# A nanobody against a Klebsiella PTS enzyme IIA component

The target is the phosphoenolpyruvate-dependent PTS family enzyme IIA component from Klebsiella pneumoniae.

Target sequence: MIDNITLDNLHIGCKASNKAEVIAMIGAEFKAKGYVNQECVHFLLEREHQVSTFLGNGITLPHLPKSATDIILKTGIEIYQFPDGVIWDRSNVMFIAIGVIAKEKEHIDVLKEIASILAMS

Starting nanobody, numbered sequentially: QVQLVESGGGLVQAGGSLRLSCAASGITDDSYLAGWYRQAPGKERELVAGIDDDGSSTYYADSVKGRFTISRDNAKNTVYLQMNSLKPEDTAVYYCAADTFDLIIPQYWGQGTQVTVSS

This is the structural model for those sequences.
């Protein structure tokens, strides 16, 4: 287990009634922590509508579409645990959402972080 | 319509080398990220290597660092995976993947090419 300085990016015991609430929580956090210079929930919804970000094993990777490139101020990952689960795609239940955001030219850096997180499972 | 076509797979003895190619067509964006995933029988698909749009930044899984090299030739719209010092554990179907923004959940996938490394 990596016990690291990124624990302030881990949100335990989260609750939400549905996918839209989860995405609203993540978008609000992205704005509040300065990842974006404007509200981004509609971008997160746009990306989710294109292709679901559900990976399986109760994990989703909500992230921004290309159309949101210009609003991104910094790269990061925010991890949310939902102990009660949230129905994601009618047949899928999410327990962990990993909110992902990357500045232009930093997408490979984010991939490195995601791969490390998933390998620890 | 986007198509990714892999080639270069095959049977090779341990310690040998193979070079995979991924020819991309139909991507209308000026730039895209590319990567190679692999899936061994009974295992989950894993990201092996990734490369950004101009080749300036790359990612490698720990299991292949120092042995595999990803590269691209944008004039030919082709992405390569040079695989050296191959091991039986590298046996898998290798998939090319591409996305105009990121490789977290790639939008485009090839059909895959089999790589088999015999001991």
């Amino acid at each position: 287990m990596i016990d690291n300085i990124t624990l302030d990016n881990l949100h335990i015991g989260c609750k939400a009634s549905n996918k839209a609430e989860v995405i609203a929580m993540i978008g609000a956090e992205f704005k509040a922590k300065g990842y974006v210079n404007q509200e981004c929930v509609h971008f997160l919804l746009e990306r989710e509508h294109q292709v679901s970000t559900f990976l399986g094993n109760g994990i989703t990777l909500p992230h921004l579409p290309k159309s949101a490139t210009d609003i991104i101020l910094k790269t990061g990952i925010e991890i949310y645990q939902f102990p009660d689960g949230v129905i994601w795609d009618r047949s899928n239940v999410m327990f962990i959402a990993i909110g992902v955001i990357a500045k232009e030219k930093e997408h490979i850096d984010v991939l490195k972080e995601i791969a490390s997180i998933l390998a620890m499972s | 319509q986007v198509q990714l076509v892999e080639s270069g797979g095959g049977l090779v003895q341990a310690g040998g080398s193979l070079r995979l190619s991924c020819a991309a067509s139909g991507i209308t964006d000026d730039s895209y990220l590319a990567g190679w995933y692999r899936q061994a029988p009974g295992k989950e698909r894993e990201l092996v290597a990734g490369i950004d749009d101009d080749g300036s930044s790359t990612y490698y899984a720990d299991s292949v660092k120092g042995r595999f090299t990803i590269s691209r030739d944008n004039a030919k719209n082709t992405v390569y995976l040079q695989m050296n010092s191959l091991k039986p554990e590298d046996t898998a179907v290798y998939y090319c993947a591409a996305d105009t923004f990121d490789l977290i959940i790639p939008q485009y996938w090839g059909q895959g090419t089999q790589v088999t490394v015999s001991s």

All structures and binding outcomes here are computed predictions, not experimental measurements.

## CDR2 and its neighbors in CDR3

Trial 1, Asp53Leu + Ser57Arg, is predicted to be deleterious. In the starting binder, Asp53 forms a salt bridge with target Lys105, and Ser57 lies against target Ile108. The variant cannot be placed reliably on the target. Losing the charge pair or crowding Ile108 with a long arginine could each be responsible.

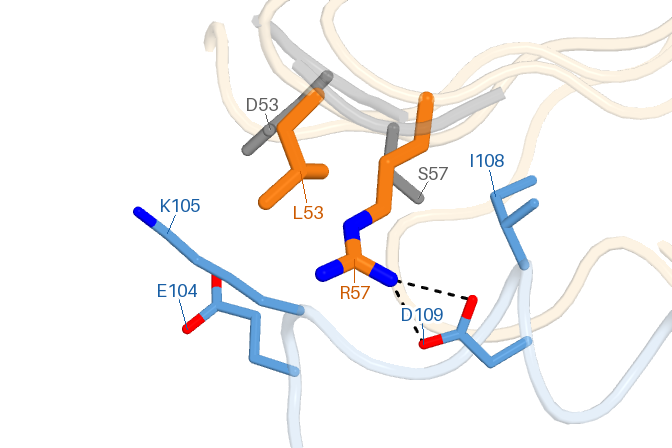
Asp53Leu + Ser57Arg near target Lys105 and Ile108, with old side chains gray, new ones orange and target residues blue. The close-ups each come from a single predicted structure, whose polar contacts are dashed; the description keeps to bonds found in a majority of the models.

Trial 2, Gly50Arg + Thr58Asn, ranks far lower than the starting design. Both original CDR2 residues just graze target Ile108, and Thr58 also grazes Lys112. No dependable binding geometry emerges. A sparse contact need not mean spare room, and arginine may not fit where glycine sat, though its effect is not isolated.

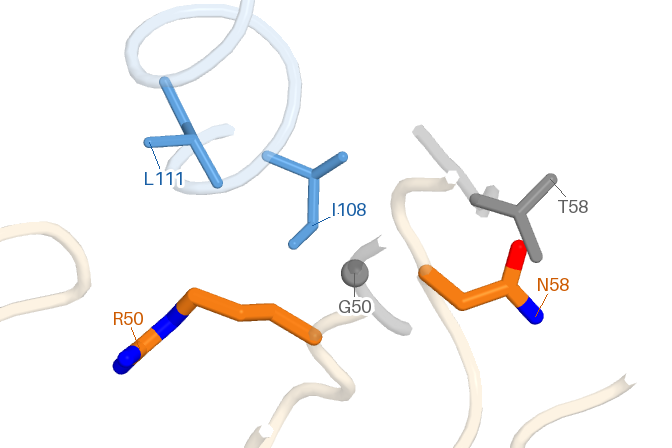
Gly50Arg + Thr58Asn beside target Ile108 and Leu111.

Trial 3, Asp102Asn + Ile104Asp, gives a much poorer predicted binder. In CDR3, Asp102 rests on target His107, and Ile104 on target Leu61 and Val100. The new arrangement is uncertain, but burying a carboxylate among hydrocarbon side chains is usually costly, making Ile104Asp the likelier culprit.

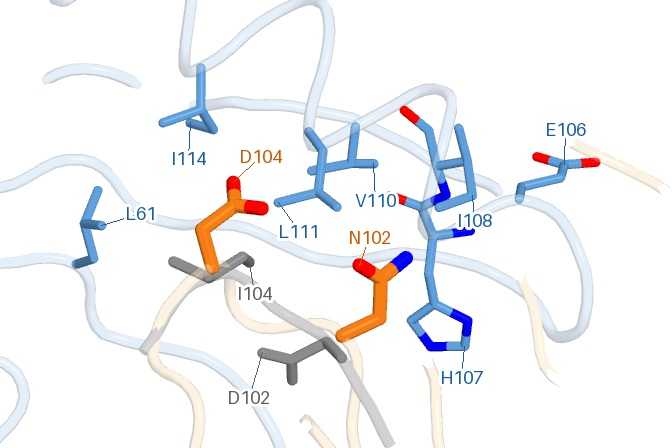
Asp102Asn + Ile104Asp laid onto the earlier design's pose, near target Leu61, His107 and Leu111.

Trial 4, Gly50Asn + Phe101Tyr, is inferior by the score. Binder Phe101 sits against target Pro65, Lys66 and His107, and its backbone hydrogen-bonds to His107. Both mutations add bulk and polarity, but with no trustworthy model of the complex, the cost cannot be divided between them.

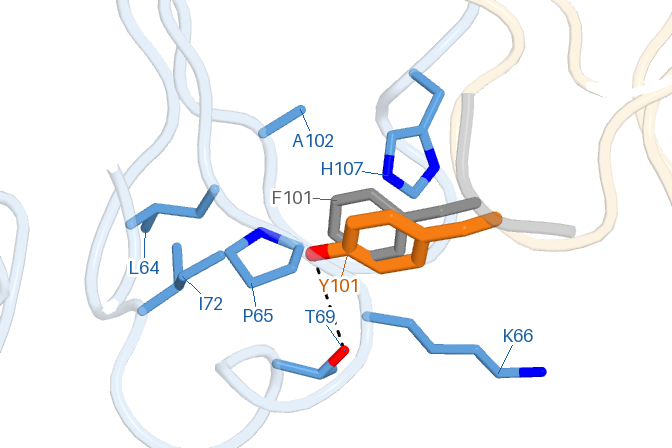
Phe101Tyr near target Pro65, Lys66 and His107.

Trial 5, Asp54Leu, is predicted to be harmful. Binder Asp54 forms a salt bridge with target Lys105, which leucine only brushes. Elsewhere, binder Leu33 shifts from target His107 to Ile108, binder Ile104 gains target His63, and binder Ile105 loses target Leu55. This single mutation suggests that the negative charge beside Lys105 matters.

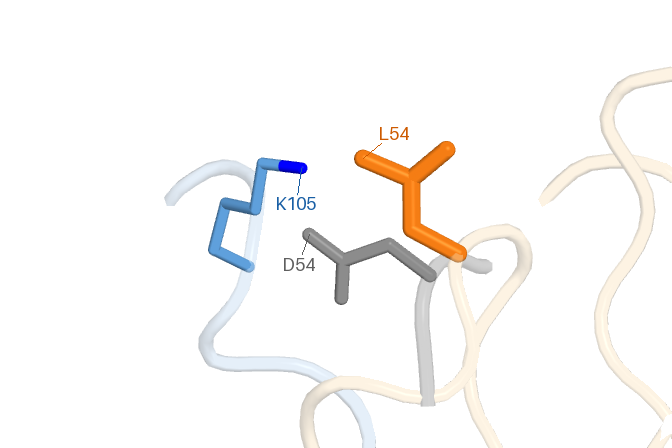
Asp54Leu beside target Lys105.

## The surface around target Lys66 and His107

Trial 6, Asp29Glu + Thr100Trp, is predicted to be neutral. In CDR1, Asp29 pairs with target Lys66, whereas the longer glutamate finds no lasting partner. In CDR3, tryptophan leans on that lysine, which Thr100 hardly reaches, while binder Phe101 loses target Pro65. The gains and losses may cancel. The starting design remains the running best.

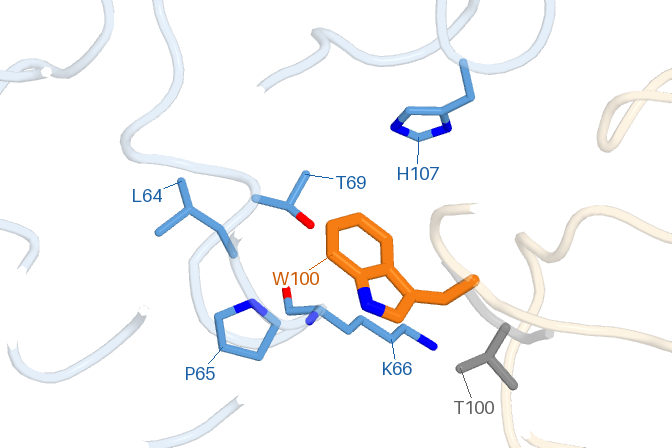
Asp29Glu + Thr100Trp, showing Trp100 near target Pro65, Lys66 and His107.

Trial 7, Leu103Val + Ile104Leu, ranks lower. Binder Val103 keeps leucine's contact with target Leu111. Binder Leu104 retains target Leu61 and exchanges Val100 for Leu111 and Ile114. The chemistry stays hydrophobic, and these contacts do not explain the decline.

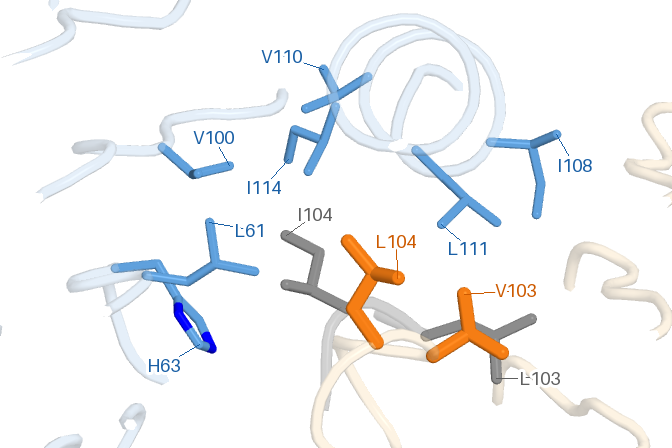
Leu103Val + Ile104Leu among target Leu61, Val100, Leu111 and Ile114.

Trial 8, Asp52Glu, yields a poorer predicted binder. This CDR2 aspartate only skims target Lys105 and Ile108. Glutamate presses against both and hydrogen-bonds to the target backbone at Glu106, His107 and Ile108, while binder Asp29 and Asp54 add packing on target Lys66 and Lys105, respectively. However, binder Asp53 ends up near the like-charged target Glu104, and binder Phe101 loses its backbone hydrogen bond to His107. These indirect costs apparently outweigh the local gains.

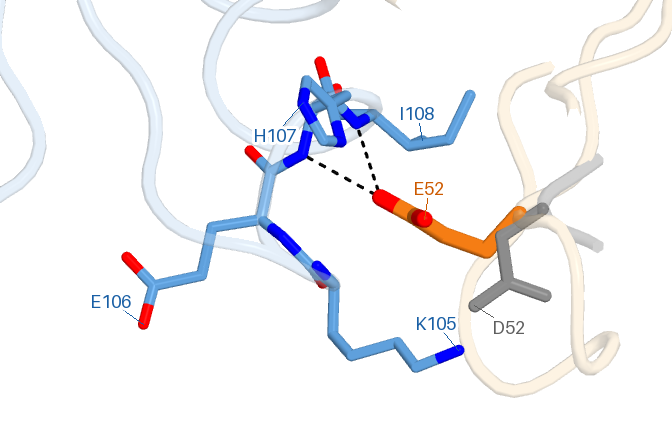
Asp52Glu beside target Lys105, Glu106, His107 and Ile108.

Trial 9, Ser57Ile + Phe101Ser, is predicted to be strongly deleterious. It enlarges the binder side chain facing target Ile108 and removes the ring lying against target Pro65, Lys66 and His107. The variant has no convincing placement, so crowding and lost hydrophobic contact both remain possible causes.

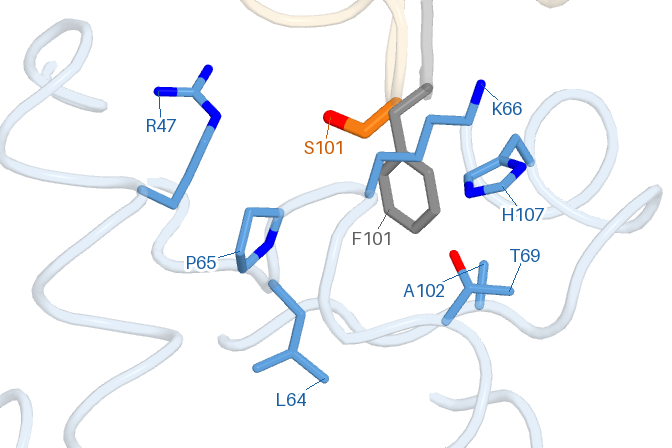
Phe101Ser near target Pro65, Lys66 and His107.

Trial 10, Phe101Val, is predicted to be strongly beneficial. Valine gives up target Pro65 but keeps Lys66, His107 and the backbone hydrogen bond to His107. Further along CDR3, Ile104 gains target Leu55 and Leu111. A compact, nonpolar side chain may let the loop settle more fully onto the hydrophobic surface. Phe101Val is carried forward as the running best.

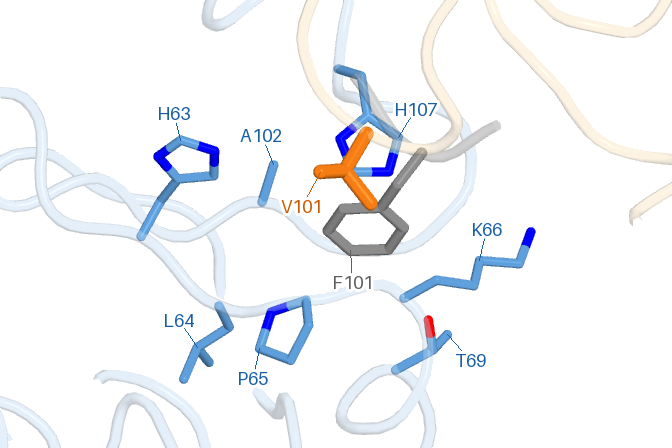
Phe101Val near target Pro65, Lys66 and His107.

Trial 11, Asp102Phe, is predicted to be harmless but no improvement. In the running best, Asp102 lies against target His63, and phenylalanine also reaches target Val100, Ala102, His107 and Val110. Binder Asp29, Leu33 and Val101 add packing on target Lys66, Ile108 and His63, respectively. Yet Val101 loses both its packing and its backbone hydrogen bond with His107, which may offset those gains. The mutation is not kept.

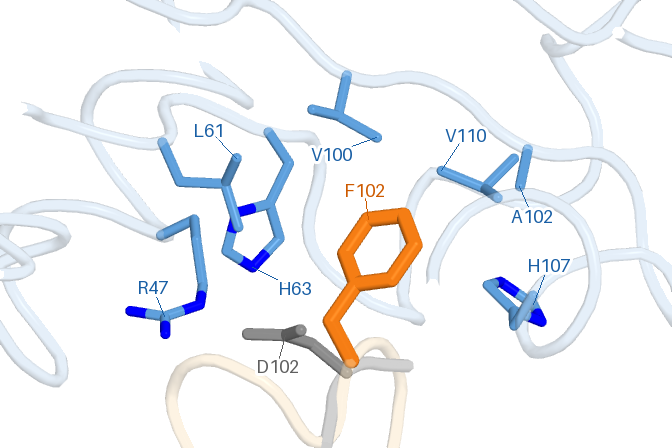
Asp102Phe among target His63, Val100, Ala102, His107 and Val110.

Trial 12, Ile51Phe + Asp53Ser, is far inferior by the score. In CDR2, Ile51 has little contact with target Ile108, while Asp53 pairs with target Lys105. As in trial 1, a variant lacking Asp53 cannot be positioned with confidence. That fits a role for the salt bridge, although the bulkier Phe51 could also distort the loop.

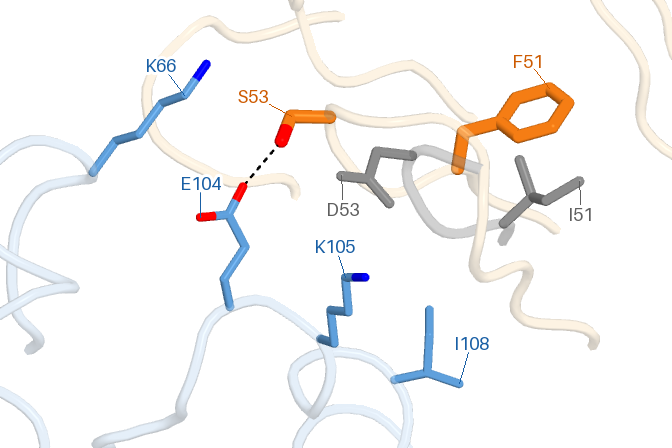
Ile51Phe + Asp53Ser near target Lys105 and Ile108.

Trial 13, Val101Tyr, ranks far lower than the running best. Tyrosine keeps valine's contacts with target His107, trades Lys66 for His63, and hydrogen-bonds to the backbone of target Ala102. Binder Gln107 also gains a hydrogen bond to target Gln50. The contacts alone do not account for so large a drop, but both phenylalanine and tyrosine trail valine here, suggesting that a ring suits this site poorly.

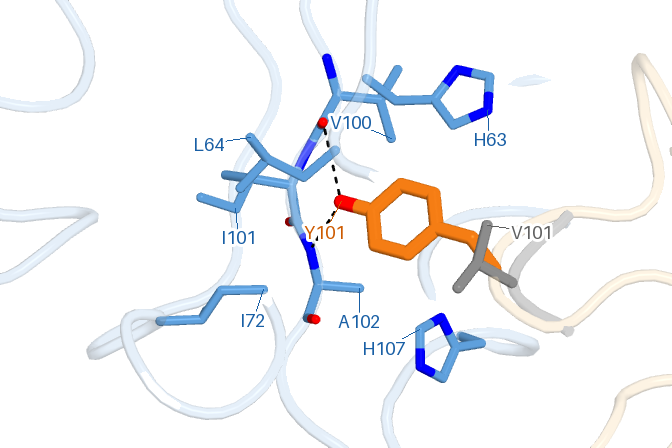
Val101Tyr near target His63, Ala102 and His107.

## The hydrophobic patch under CDR3, and CDR1

Trial 14, Ile104Val, is predicted to be neutral. In the running best, Ile104 touches target Leu55, Leu61, Leu111 and Ile114, and the shorter valine loses only Leu111. The patch seems to tolerate some variation in size among aliphatic side chains. Isoleucine stays.

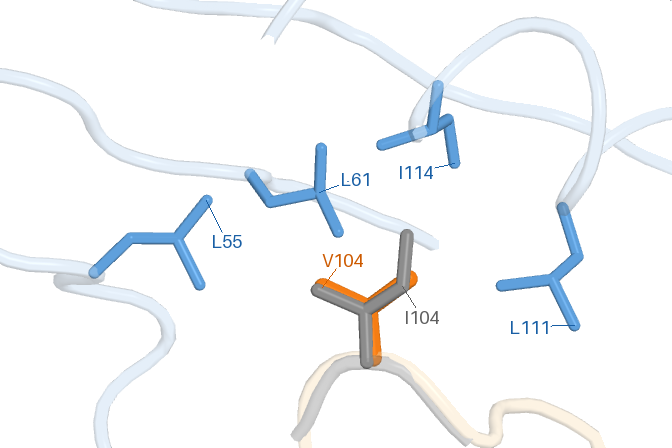
Ile104Val among target Leu55, Leu61, Leu111 and Ile114.

Trial 15, Asp29Glu + Ile105Asp, is predicted to be very harmful. Binder Asp29 pairs with target Lys66, and binder Ile105 nestles against target Thr53, Leu55 and Leu61. The resulting complex is too uncertain to interpret. Since Asp29Glu was part of a neutral pair in trial 6, suspicion falls on the charge introduced into this largely nonpolar site.

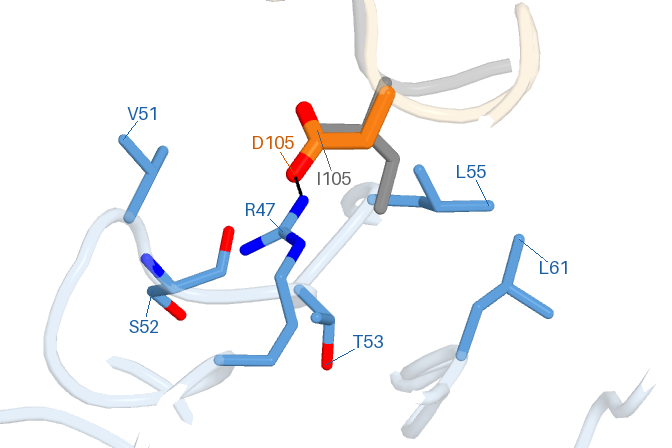
Ile105Asp near target Thr53, Leu55 and Leu61.

Trial 16, Ile104Leu + Ile105Val, is a better predicted binder. Binder Leu104 keeps target Leu61, Leu111 and Ile114 but releases Leu55. Binder Val105 keeps target Thr53 and Leu55, releases Leu61, and gains a backbone hydrogen bond to target Arg47. The neighbors may share the patch more comfortably, but neither can take the credit alone. Ile104Leu also appeared in the lower-ranked trial 7, so context may matter. Both mutations join Phe101Val in the running best.

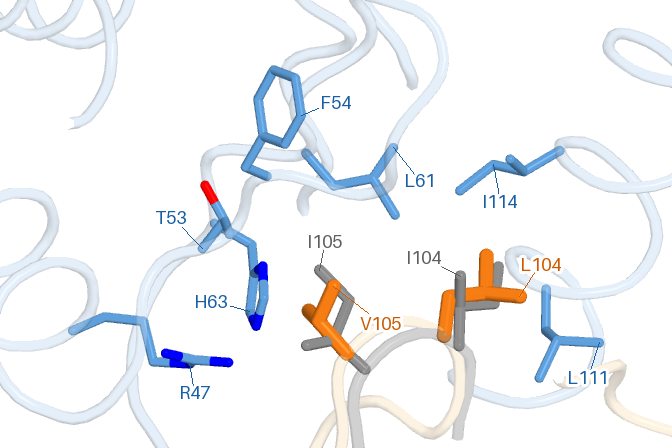
Ile104Leu + Ile105Val near target Arg47, Thr53, Leu61, Leu111 and Ile114.

Trial 17, Asp29Phe, is predicted to be deleterious. Binder Asp29 lies against target Lys66 and forms a salt bridge with it, while phenylalanine makes no consistent contact. Binder Ser31 also loses its backbone hydrogen bond to Lys66. A new salt bridge from binder Asp99 to target Arg47, and contact between binder Val101 and target His63, apparently fail to compensate for loosening CDR1.

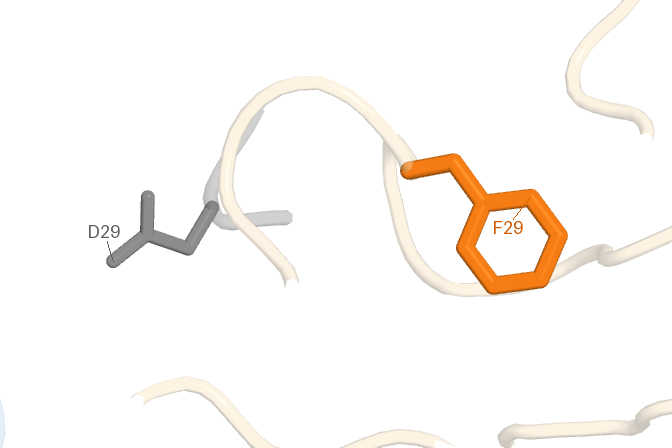
Asp29Phe with the old binder laid onto the new pose, where no target residue is close enough to be drawn.

## What the target favors across the interface

The overall best design, from trial 16, carries Phe101Val + Ile104Leu + Ile105Val. It ranks far higher than the start, and its interface is predicted with confidence.

Final nanobody: QVQLVESGGGLVQAGGSLRLSCAASGITDDSYLAGWYRQAPGKERELVAGIDDDGSSTYYADSVKGRFTISRDNAKNTVYLQMNSLKPEDTAVYYCAADTVDLLVPQYWGQGTQVTVSS

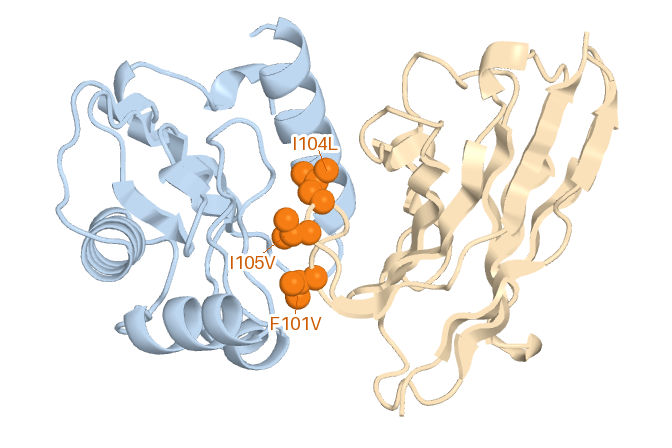
The final complex, with the target pale blue, the binder pale orange and side chains that differ from the start as orange spheres.

The predictions favor an aliphatic CDR3 core. At binder position 101, compact valine does best of the residues tried, with a backbone hydrogen bond to target His107. Binder Leu103, Leu104 and Val105 cover target Thr53, Leu55, Leu61, Leu111 and Ile114, with the Val105 backbone bonding to Arg47. Position 102 is more permissive, accepting aspartate or phenylalanine.

Around that core, the predictions favor aspartates facing the target's lysines: binder Asp29 at Lys66, and binder Asp53 and Asp54 at Lys105. They argue against hydrophobic replacements for these aspartates, rings at 101 and a longer side chain at 52. On the weaker evidence of paired mutations, they also discourage aspartate at 104 or 105 and extra bulk at 50, 51 or 57, near target Ile108.